A lone glutamate stood out among the valines and threonines on the strands of this site, an acid at the edge of a largely uncharged patch. The target was a phage tail tube protein from Nevskia, possibly just one domain of it, and the binder was a helical miniprotein of 81 residues. Every structure and outcome here came from a computer prediction, and nothing was measured at the bench.

Target: MAKKILGRATIKFDGRTVLSKKGSTLDPGGVARTPVVGSRSVHGFTEELTACSLDVKITQTDEIALEEIRAIEDATIVFEGDDGVSYVITGAFSTTTPKLAETEGEISATFSGTSCDRV

Starting binder: SRAAREARYAAEAPEKARLFYRALREVREGGKKDPRRAERGKQEMLGVLLFVGDAASKFPRFPALMEELKREFRQAMEELQ

This is the structural model for those sequences.
């Protein structure tokens, strides 16, 4: 099942490091189970693997462009949740077109990855 | 180039590992007395995990180091609870 954790992400790509603002959320993905329901009881469940999903907000700077964030295909991200639990996401890639909020100088972006490991 | 990137990771990795273990000691020894020291040490360790994780995702020589540092970080965070 999806789990969102409010926190901050640090993204490294092409030798550069970008810190997100707080308020980012992570669904670490994993096994999703669906009940198999019979007429008189729950018989069991099926399982599916779900990819992680990371929503971040990044302060725009002169050193990073919206296009560079959109082009990310293989980054490493450390996400630190409010609860003190951290995750390392590897093989991270952008899943949506990043959006710029002009009044805040803020880029909103969404990532998934090939793995998401609790540390 | 790919070879240049691997060489840079390999050149930097020993210093990153030293920084990680220095920060780990700071968390263990100083962190119980001063939460600010624990937080700084934690952030330093996470920075090294980011560097080594990036290297490990791209080159096969680094995964062993990544697993070592992840294990040490997790243990240190459990000790702070």
């Amino acid at each position: 099942m999806a789990k969102k954790i409010l926190g901050r992400a640090t993204i490294k790509f092409d030798g550069r490091t970008v810190l997100s603002k707080k308020g980012s959320t992570l669904d670490p993905g994993g096994v999703a189970r669906t009940p198999v329901v019979g007429s008189r009881s729950v018989h069991g469940f099926t399982e599916e693997l779900t990819a992680c999903s990371l929503d971040v907000k990044i302060t725009q700077t002169d050193e990073i462009a919206l296009e560079e964030i959109r082009a990310i295909e293989d980054a490493t991200i450390v996400f630190e949740g409010d609860d003190g639990v951290s995750y390392v996401i590897t093989g991270a890639f952008s899943t949506t077109t990043p959006k710029l909020a002009e009044t805040e100088g803020e880029i909103s972006a969404t990532f998934s990855g090939t793995s998401c490991d609790r540390v | 180039s790919r070879a240049a990137r691997e060489a840079r990771y390999a050149a930097e990795a020993p210093e990153k590992a030293r920084l990680f273990y220095r920060a780990l000691r700071e968390v263990r020894e100083g962190g119980k007395k001063d939460p600010r020291r624990a937080e700084r040490g934690k952030q330093e360790m996470l920075g090294v995990l980011l560097f080594v994780g990036d290297a490990a995702s791209k080159f096969p020589r680094f995964p062993a180091l990544m697993e070592e540092l992840k294990r040490e970080f997790r243990q240190a965070m459990e000790e702070l609870q």

That glutamate was the target's Glu80, met by Lys42 and Gln43 of the binder's second helix. Farther along that helix, Leu46 and Leu50 covered the target's Val78 and its neighbors, while the third helix lay against the target's last residues, Asp117 to Val119. Each mutant was compared with its parent sequence, the best design up to that point.

## Mutant 1

Engineered into the parent sequence, Lys42→Met + Leu46→Phe + Leu49→Arg sharply loosened predicted binding. The binder's Lys42 had formed a salt bridge with the target's Glu80, Leu46 had rested on Val78, and Leu49 had grazed Val119. The mutant could not be placed reliably. Lost charge pairing, added bulk or a charge beside a valine could each have been responsible.

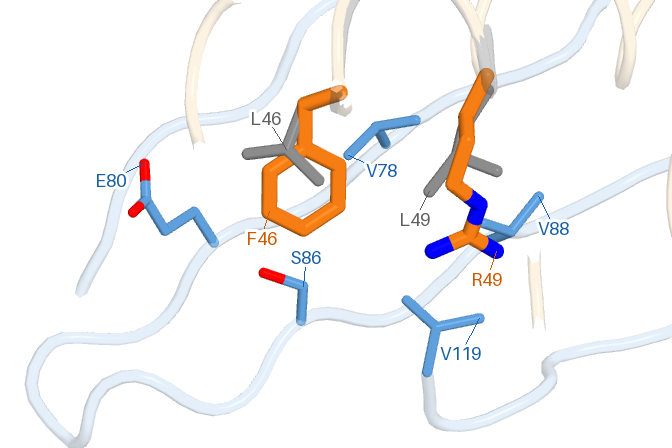
Leu46→Phe and Leu49→Arg, overlaid on the parent's pose near Val78, Glu80 and Val119, with old side chains gray, new ones orange and target residues blue. The close-ups each come from a single predicted structure, whose polar contacts are dashed; some don't hold up in repeat predictions, and the text doesn't count them.

## Mutant 2

The Leu46→Ile change seemed to hurt predicted binding badly. No convincing complex emerged, although isoleucine is just as large and greasy as leucine. It branches closer to the backbone, so the fit against the target's Val78 probably depended on shape.

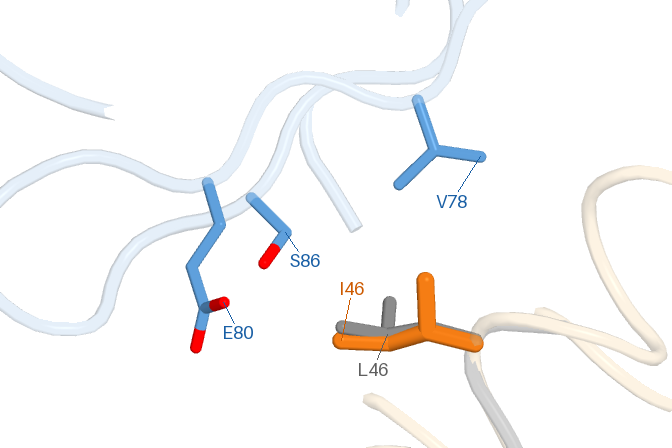
Leu46→Ile, overlaid on the parent's pose beside the target's Val78, Glu80 and Ser86.

## Mutant 3

Gly41→Ala left the design a stronger predicted binder. Neither residue made steady contact with the target, but alanine favors a helix more than glycine does and may have steadied the second helix. The binder's Leu46 now reached the target's Glu80 as well, while Lys42 lost its hold there. This became the parent sequence.

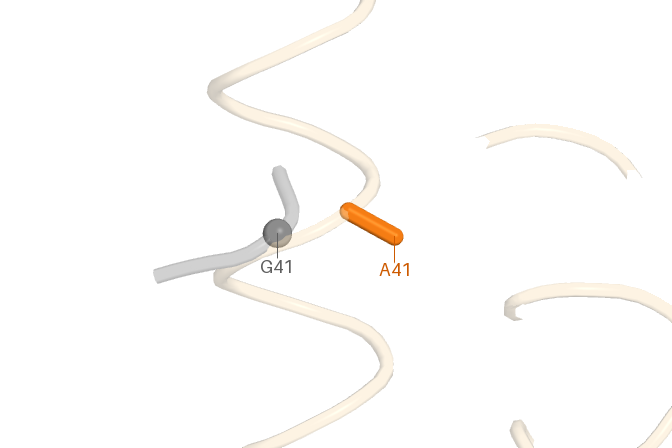
Gly41→Ala, with no target residue near enough to draw.

## Mutant 4

Leu50→Met + Gly53→Ala + Arg74→Gln came out as affinity-enhancing in the prediction. Flexible Met50 kept leucine's contacts with the target's Thr76, Ile77 and Val78, and traded Lys12 for Thr10. Ala53 brushed Val88 and Thr90, where glycine had brushed Thr76. The binder's Gln74 stayed against Val119, with its hydrogen bond moved from the backbone of Arg118 to that of Val119.

Elsewhere, the binder's Leu49 settled against Val119, Ser57 met Thr90 and Lys42 regained its salt bridge, while Asp54 left Lys12. No one swap could claim the credit, and all three were carried forward.

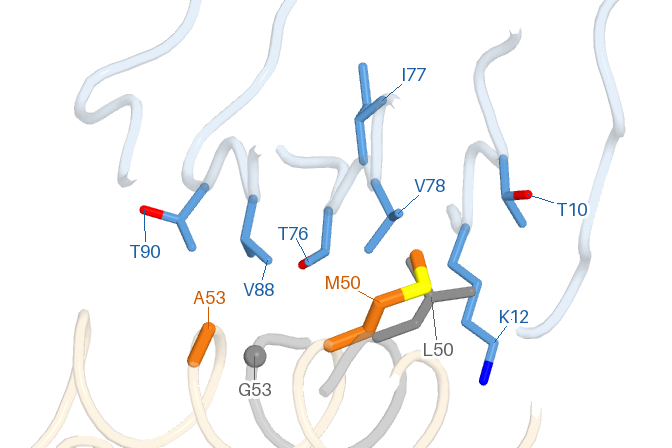
Leu50→Met and Gly53→Ala among the target's Thr10, Lys12, Thr76, Val78, Val88 and Thr90.

## Mutant 5

For Lys42→Gln + Leu46→Val + Asp54→Phe + Lys58→Arg, expected binding was far weaker than the parent's. The binder's Lys42 had paired with the target's Glu80 and Lys58 with its Asp74, an acid that also lay close to the binder's Asp54. With no dependable arrangement to inspect, Val46 was a natural suspect, since it branches early like isoleucine, but it was not tested alone.

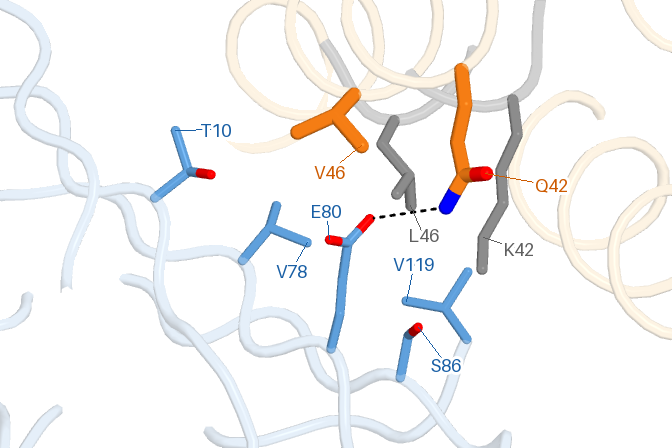
Leu46→Val and Lys42→Gln near the target's Val78, Glu80 and Ser86.

## Mutant 6

Introducing Ala13→Leu + Lys33→Arg + Pro63→Ala roughly preserved predicted binding. These positions, on the first and third helices, had no steady contact with the target before or after, which probably explained the indifference. The parent sequence stayed as it was.

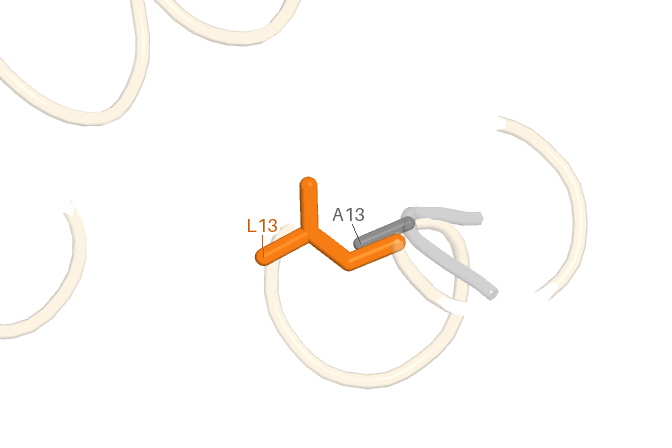
Ala13→Leu, with no target residue in drawing range.

## Mutant 7

The Leu46→Ala swap appeared to do severe damage to predicted binding. Leucine had spanned the target's Val78 and Glu80, and without it the binder found no well-defined position. A methyl group presumably could not fill that space, so reach seemed to matter here as well as shape.

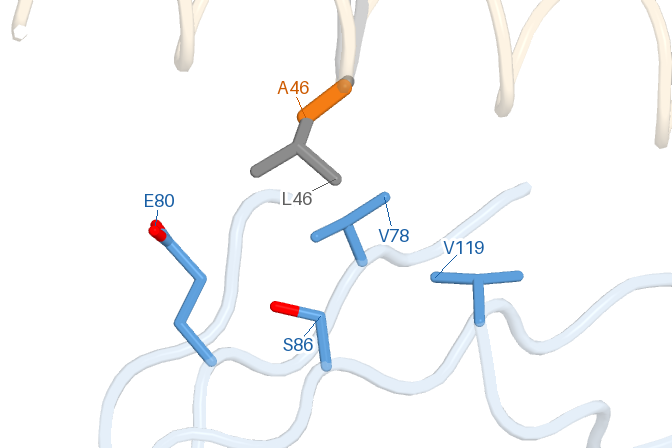
Leu46→Ala, overlaid on the parent's pose by the target's Val78 and Glu80.

## Mutant 8

Lys42→Met + Met50→Ala + Lys70→Arg left a much weaker predicted binder. In the parent, Lys42 and Lys70 had bridged to the target's Glu80 and Asp117, and Met50 had covered Thr10 and the strand from Thr76 to Val78. The mutant's placement was uncertain. Stripping that broad nonpolar contact was a plausible cause, though the lysine swaps may have contributed.

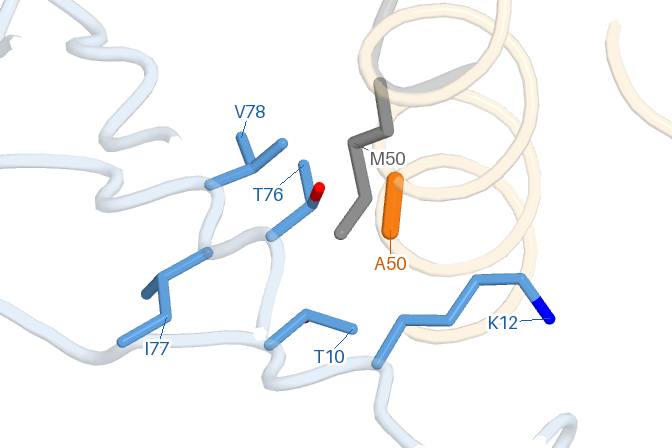
Met50→Ala opposite the target's Thr10, Lys12, Thr76, Ile77 and Val78.

## Mutant 9

Glu29→Arg + Gly30→Ala + Glu39→Arg was predicted to be strongly affinity-lowering. The binder's Glu39 had sat near the target's Glu80, like charge against like, yet Arg39 formed no steady contact in its place. Positions 29 and 30 stayed clear of the target. The binder shifted, losing Leu49's contact with Val119 and Lys70's salt bridge with Asp117, and the local contacts did not explain why.

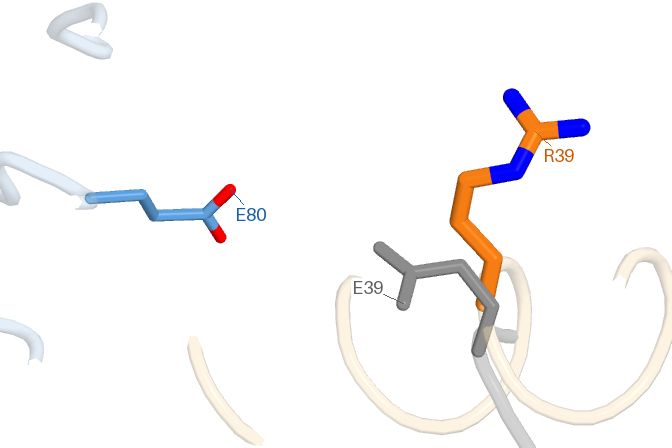
Glu39→Arg and the target's Glu80.

## Mutant 10

With Gln43→Asp + Leu46→Arg + Asp54→Leu + Gln74→Asn, expected binding fell far below the parent's. No trustworthy complex was found. Asp43 put an acid where glutamine had hydrogen-bonded to the target's Glu80, and Arg46 put a charge where leucine had covered Val78. Either might have outweighed any relief from removing the binder's Asp54, and Asn74 also shortened a side chain that had bonded to Val119.

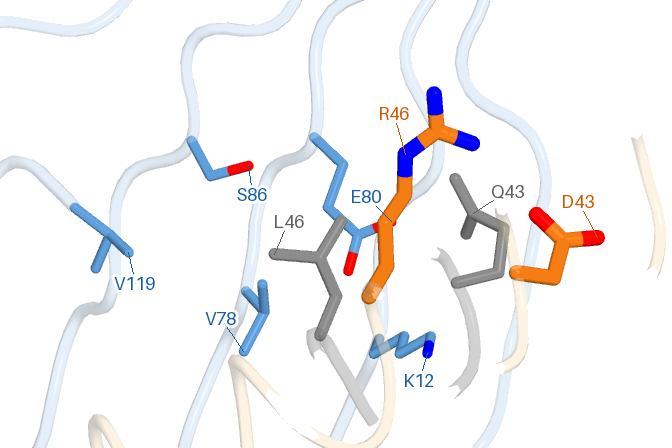
Leu46→Arg and Gln43→Asp near the target's Lys12, Val78 and Glu80.

## Mutant 11

Built into the parent sequence, Met50→Leu + Lys58→Tyr + Lys70→Gln + Phe73→Leu greatly loosened predicted binding. The binding geometry was unresolved. Leucine had served at position 50 earlier, so suspicion also fell on the other swaps. They removed the charges that had paired with the target's Asp74 and Asp117, and the ring that had leaned on Val119.

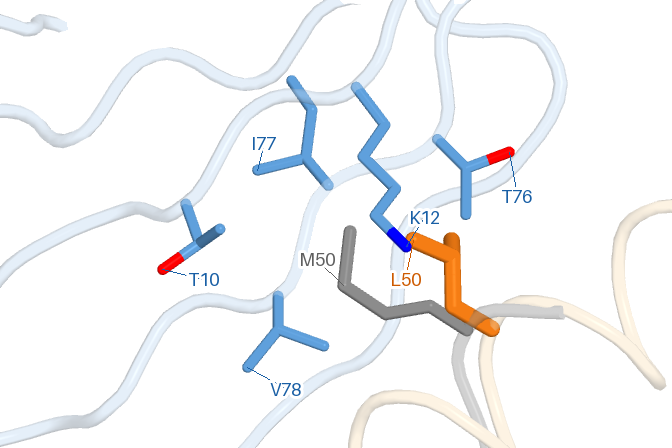
Met50→Leu, overlaid on the parent's pose by the target's Thr10 and Thr76 to Val78.

## Mutant 12

The Leu49→His + Met50→Leu + Lys70→His combination seemed very harmful to predicted binding. The binder's Leu49 and Lys70 had both lain against the target's Val119, with Lys70 also bridging to Asp117. Rigid, polar rings may have suited those spots poorly, but without a credible complex their effect could not be separated from the return to Leu50.

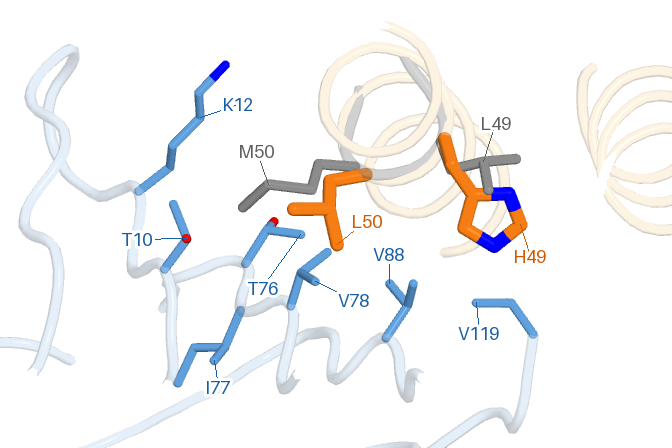
Met50→Leu and Leu49→His, overlaid on the parent's pose near the target's Thr76, Val78, Val88 and Val119.

## Mutant 13

Leu46→His + Met50→Gln + Asp54→Tyr + Met66→Phe made for a far poorer predicted binder. It had no settled position on the target. Both binder residues covering the target's Val78 had turned polar, which probably spoiled the nonpolar center of the interface. Bulky rings also replaced Asp54, near the target's Asp74, and Met66, which had only skimmed Asp117 and Val119.

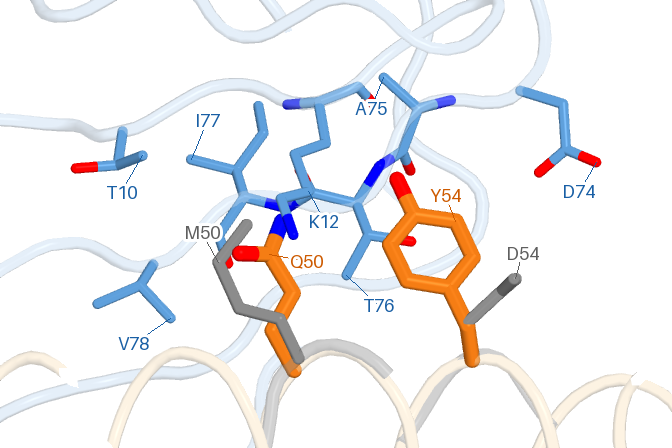
Met50→Gln and Asp54→Tyr, overlaid on the parent's pose near the target's Lys12, Asp74, Thr76 and Val78.

## Mutant 14

Glu44→Lys registered as affinity-preserving in the model. Although it adjoined the binder's Gln43, position 44 made no steady target contact with either charge, so the reversal apparently went unfelt. The parent sequence was retained.

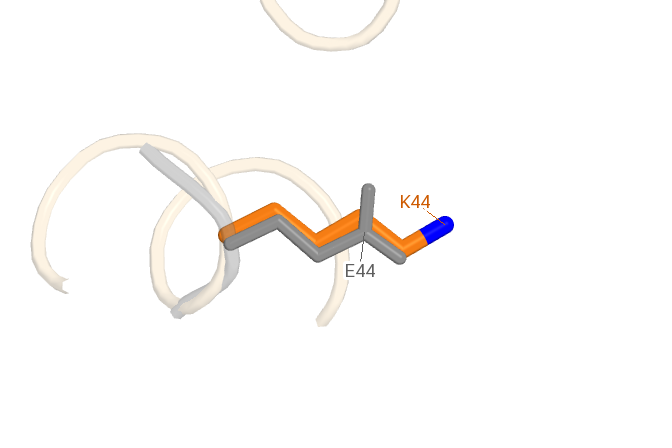
Glu44→Lys, with no target residue close enough to show.

## Mutant 15

For Gln43→Asn, we expected much weaker binding than the parent's. Glutamine had hydrogen-bonded to the target's Glu80, whereas asparagine, the same amide on a chain one carbon shorter, only grazed it. The binder's Leu49 also lost Val119, and Lys70 lost its bridge to Asp117. That suggested the bond to Glu80 helped seat the whole binder.

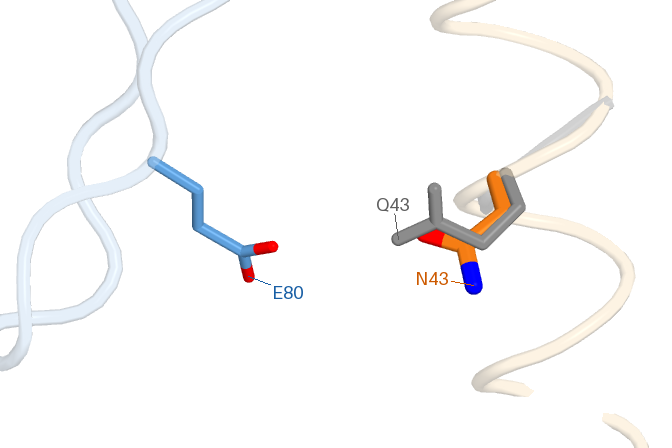
Gln43→Asn facing the target's Glu80.

## Mutant 16

Engineered into the parent sequence, Glu44→Lys + Gly47→Asp + Pro63→Ala + Phe73→His tightened predicted binding. Where glycine had made no steady contact, Asp47 formed a salt bridge with the target's Lys12. His73 kept a ring against Val119 and added a hydrogen bond to its backbone, which phenylalanine's side chain cannot make. The binder's Gln74 gained a bond to the backbone of Arg118, while Lys42 and Lys70 lost their salt bridges.

Lys44 and Ala63 stayed off the target, and both had appeared in neutral mutants. Asp47 and His73 were therefore the likelier contributors, though neither was isolated. All four swaps were kept.

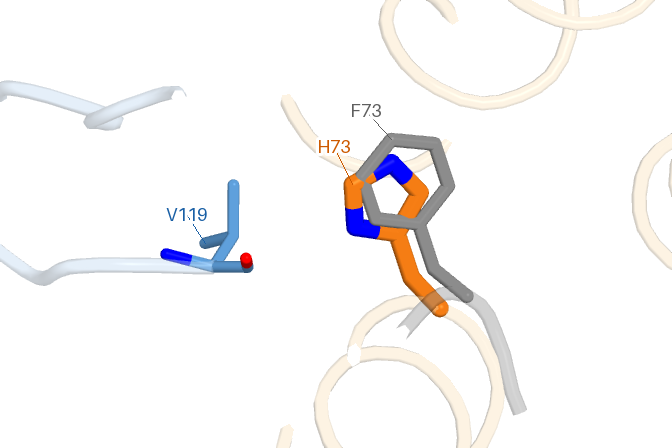
Phe73→His against the target's Val119.

## What the target wanted

That last mutant was the best overall, with a confidently modelled interface and far better predicted binding than the start. It carried Gly41→Ala + Glu44→Lys + Gly47→Asp + Leu50→Met + Gly53→Ala + Pro63→Ala + Phe73→His + Arg74→Gln.

Final binder: SRAAREARYAAEAPEKARLFYRALREVREGGKKDPRRAERAKQKMLDVLMFVADAASKFPRFAALMEELKREHQQAMEELQ

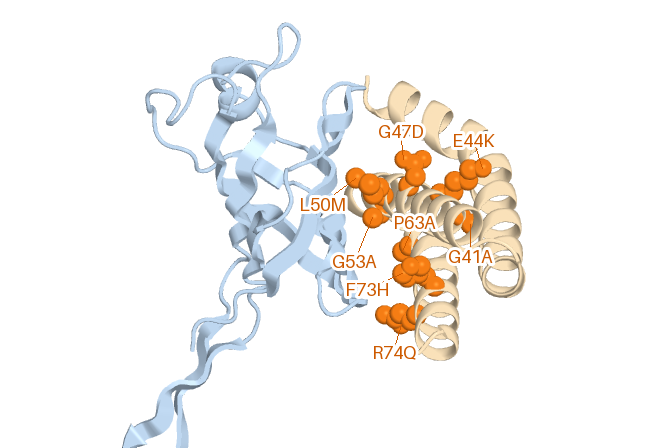
The whole final complex, with the target pale blue, the binder pale orange and side chains that differ from the start as orange spheres.

The predictions favored a nonpolar center over the target's Val78, with leucine specifically at binder position 46 and a long nonpolar side chain such as methionine at 50. Beside it, they favored Gln43, long enough to hydrogen-bond to Glu80, and alanine over glycine at 41.

Around that center, on the evidence of combined swaps, they favored an acid at binder position 47 for the target's Lys12, leucine at 49 against Val119, and hydrogen-bonding side chains at 73 and 74 for the backbone of the target's last residues. The binder's Lys58 remained paired with the target's Asp74, whereas the salt bridges from Lys42 and Lys70 appeared dispensable.

The clearest things to avoid were shrinking or reshaping Leu46 and shortening Gln43. Mutants with polar residues at 46 or 50 also fared badly in the predictions, as did every one that removed the like charges at binder positions 39 or 54, though always alongside other swaps.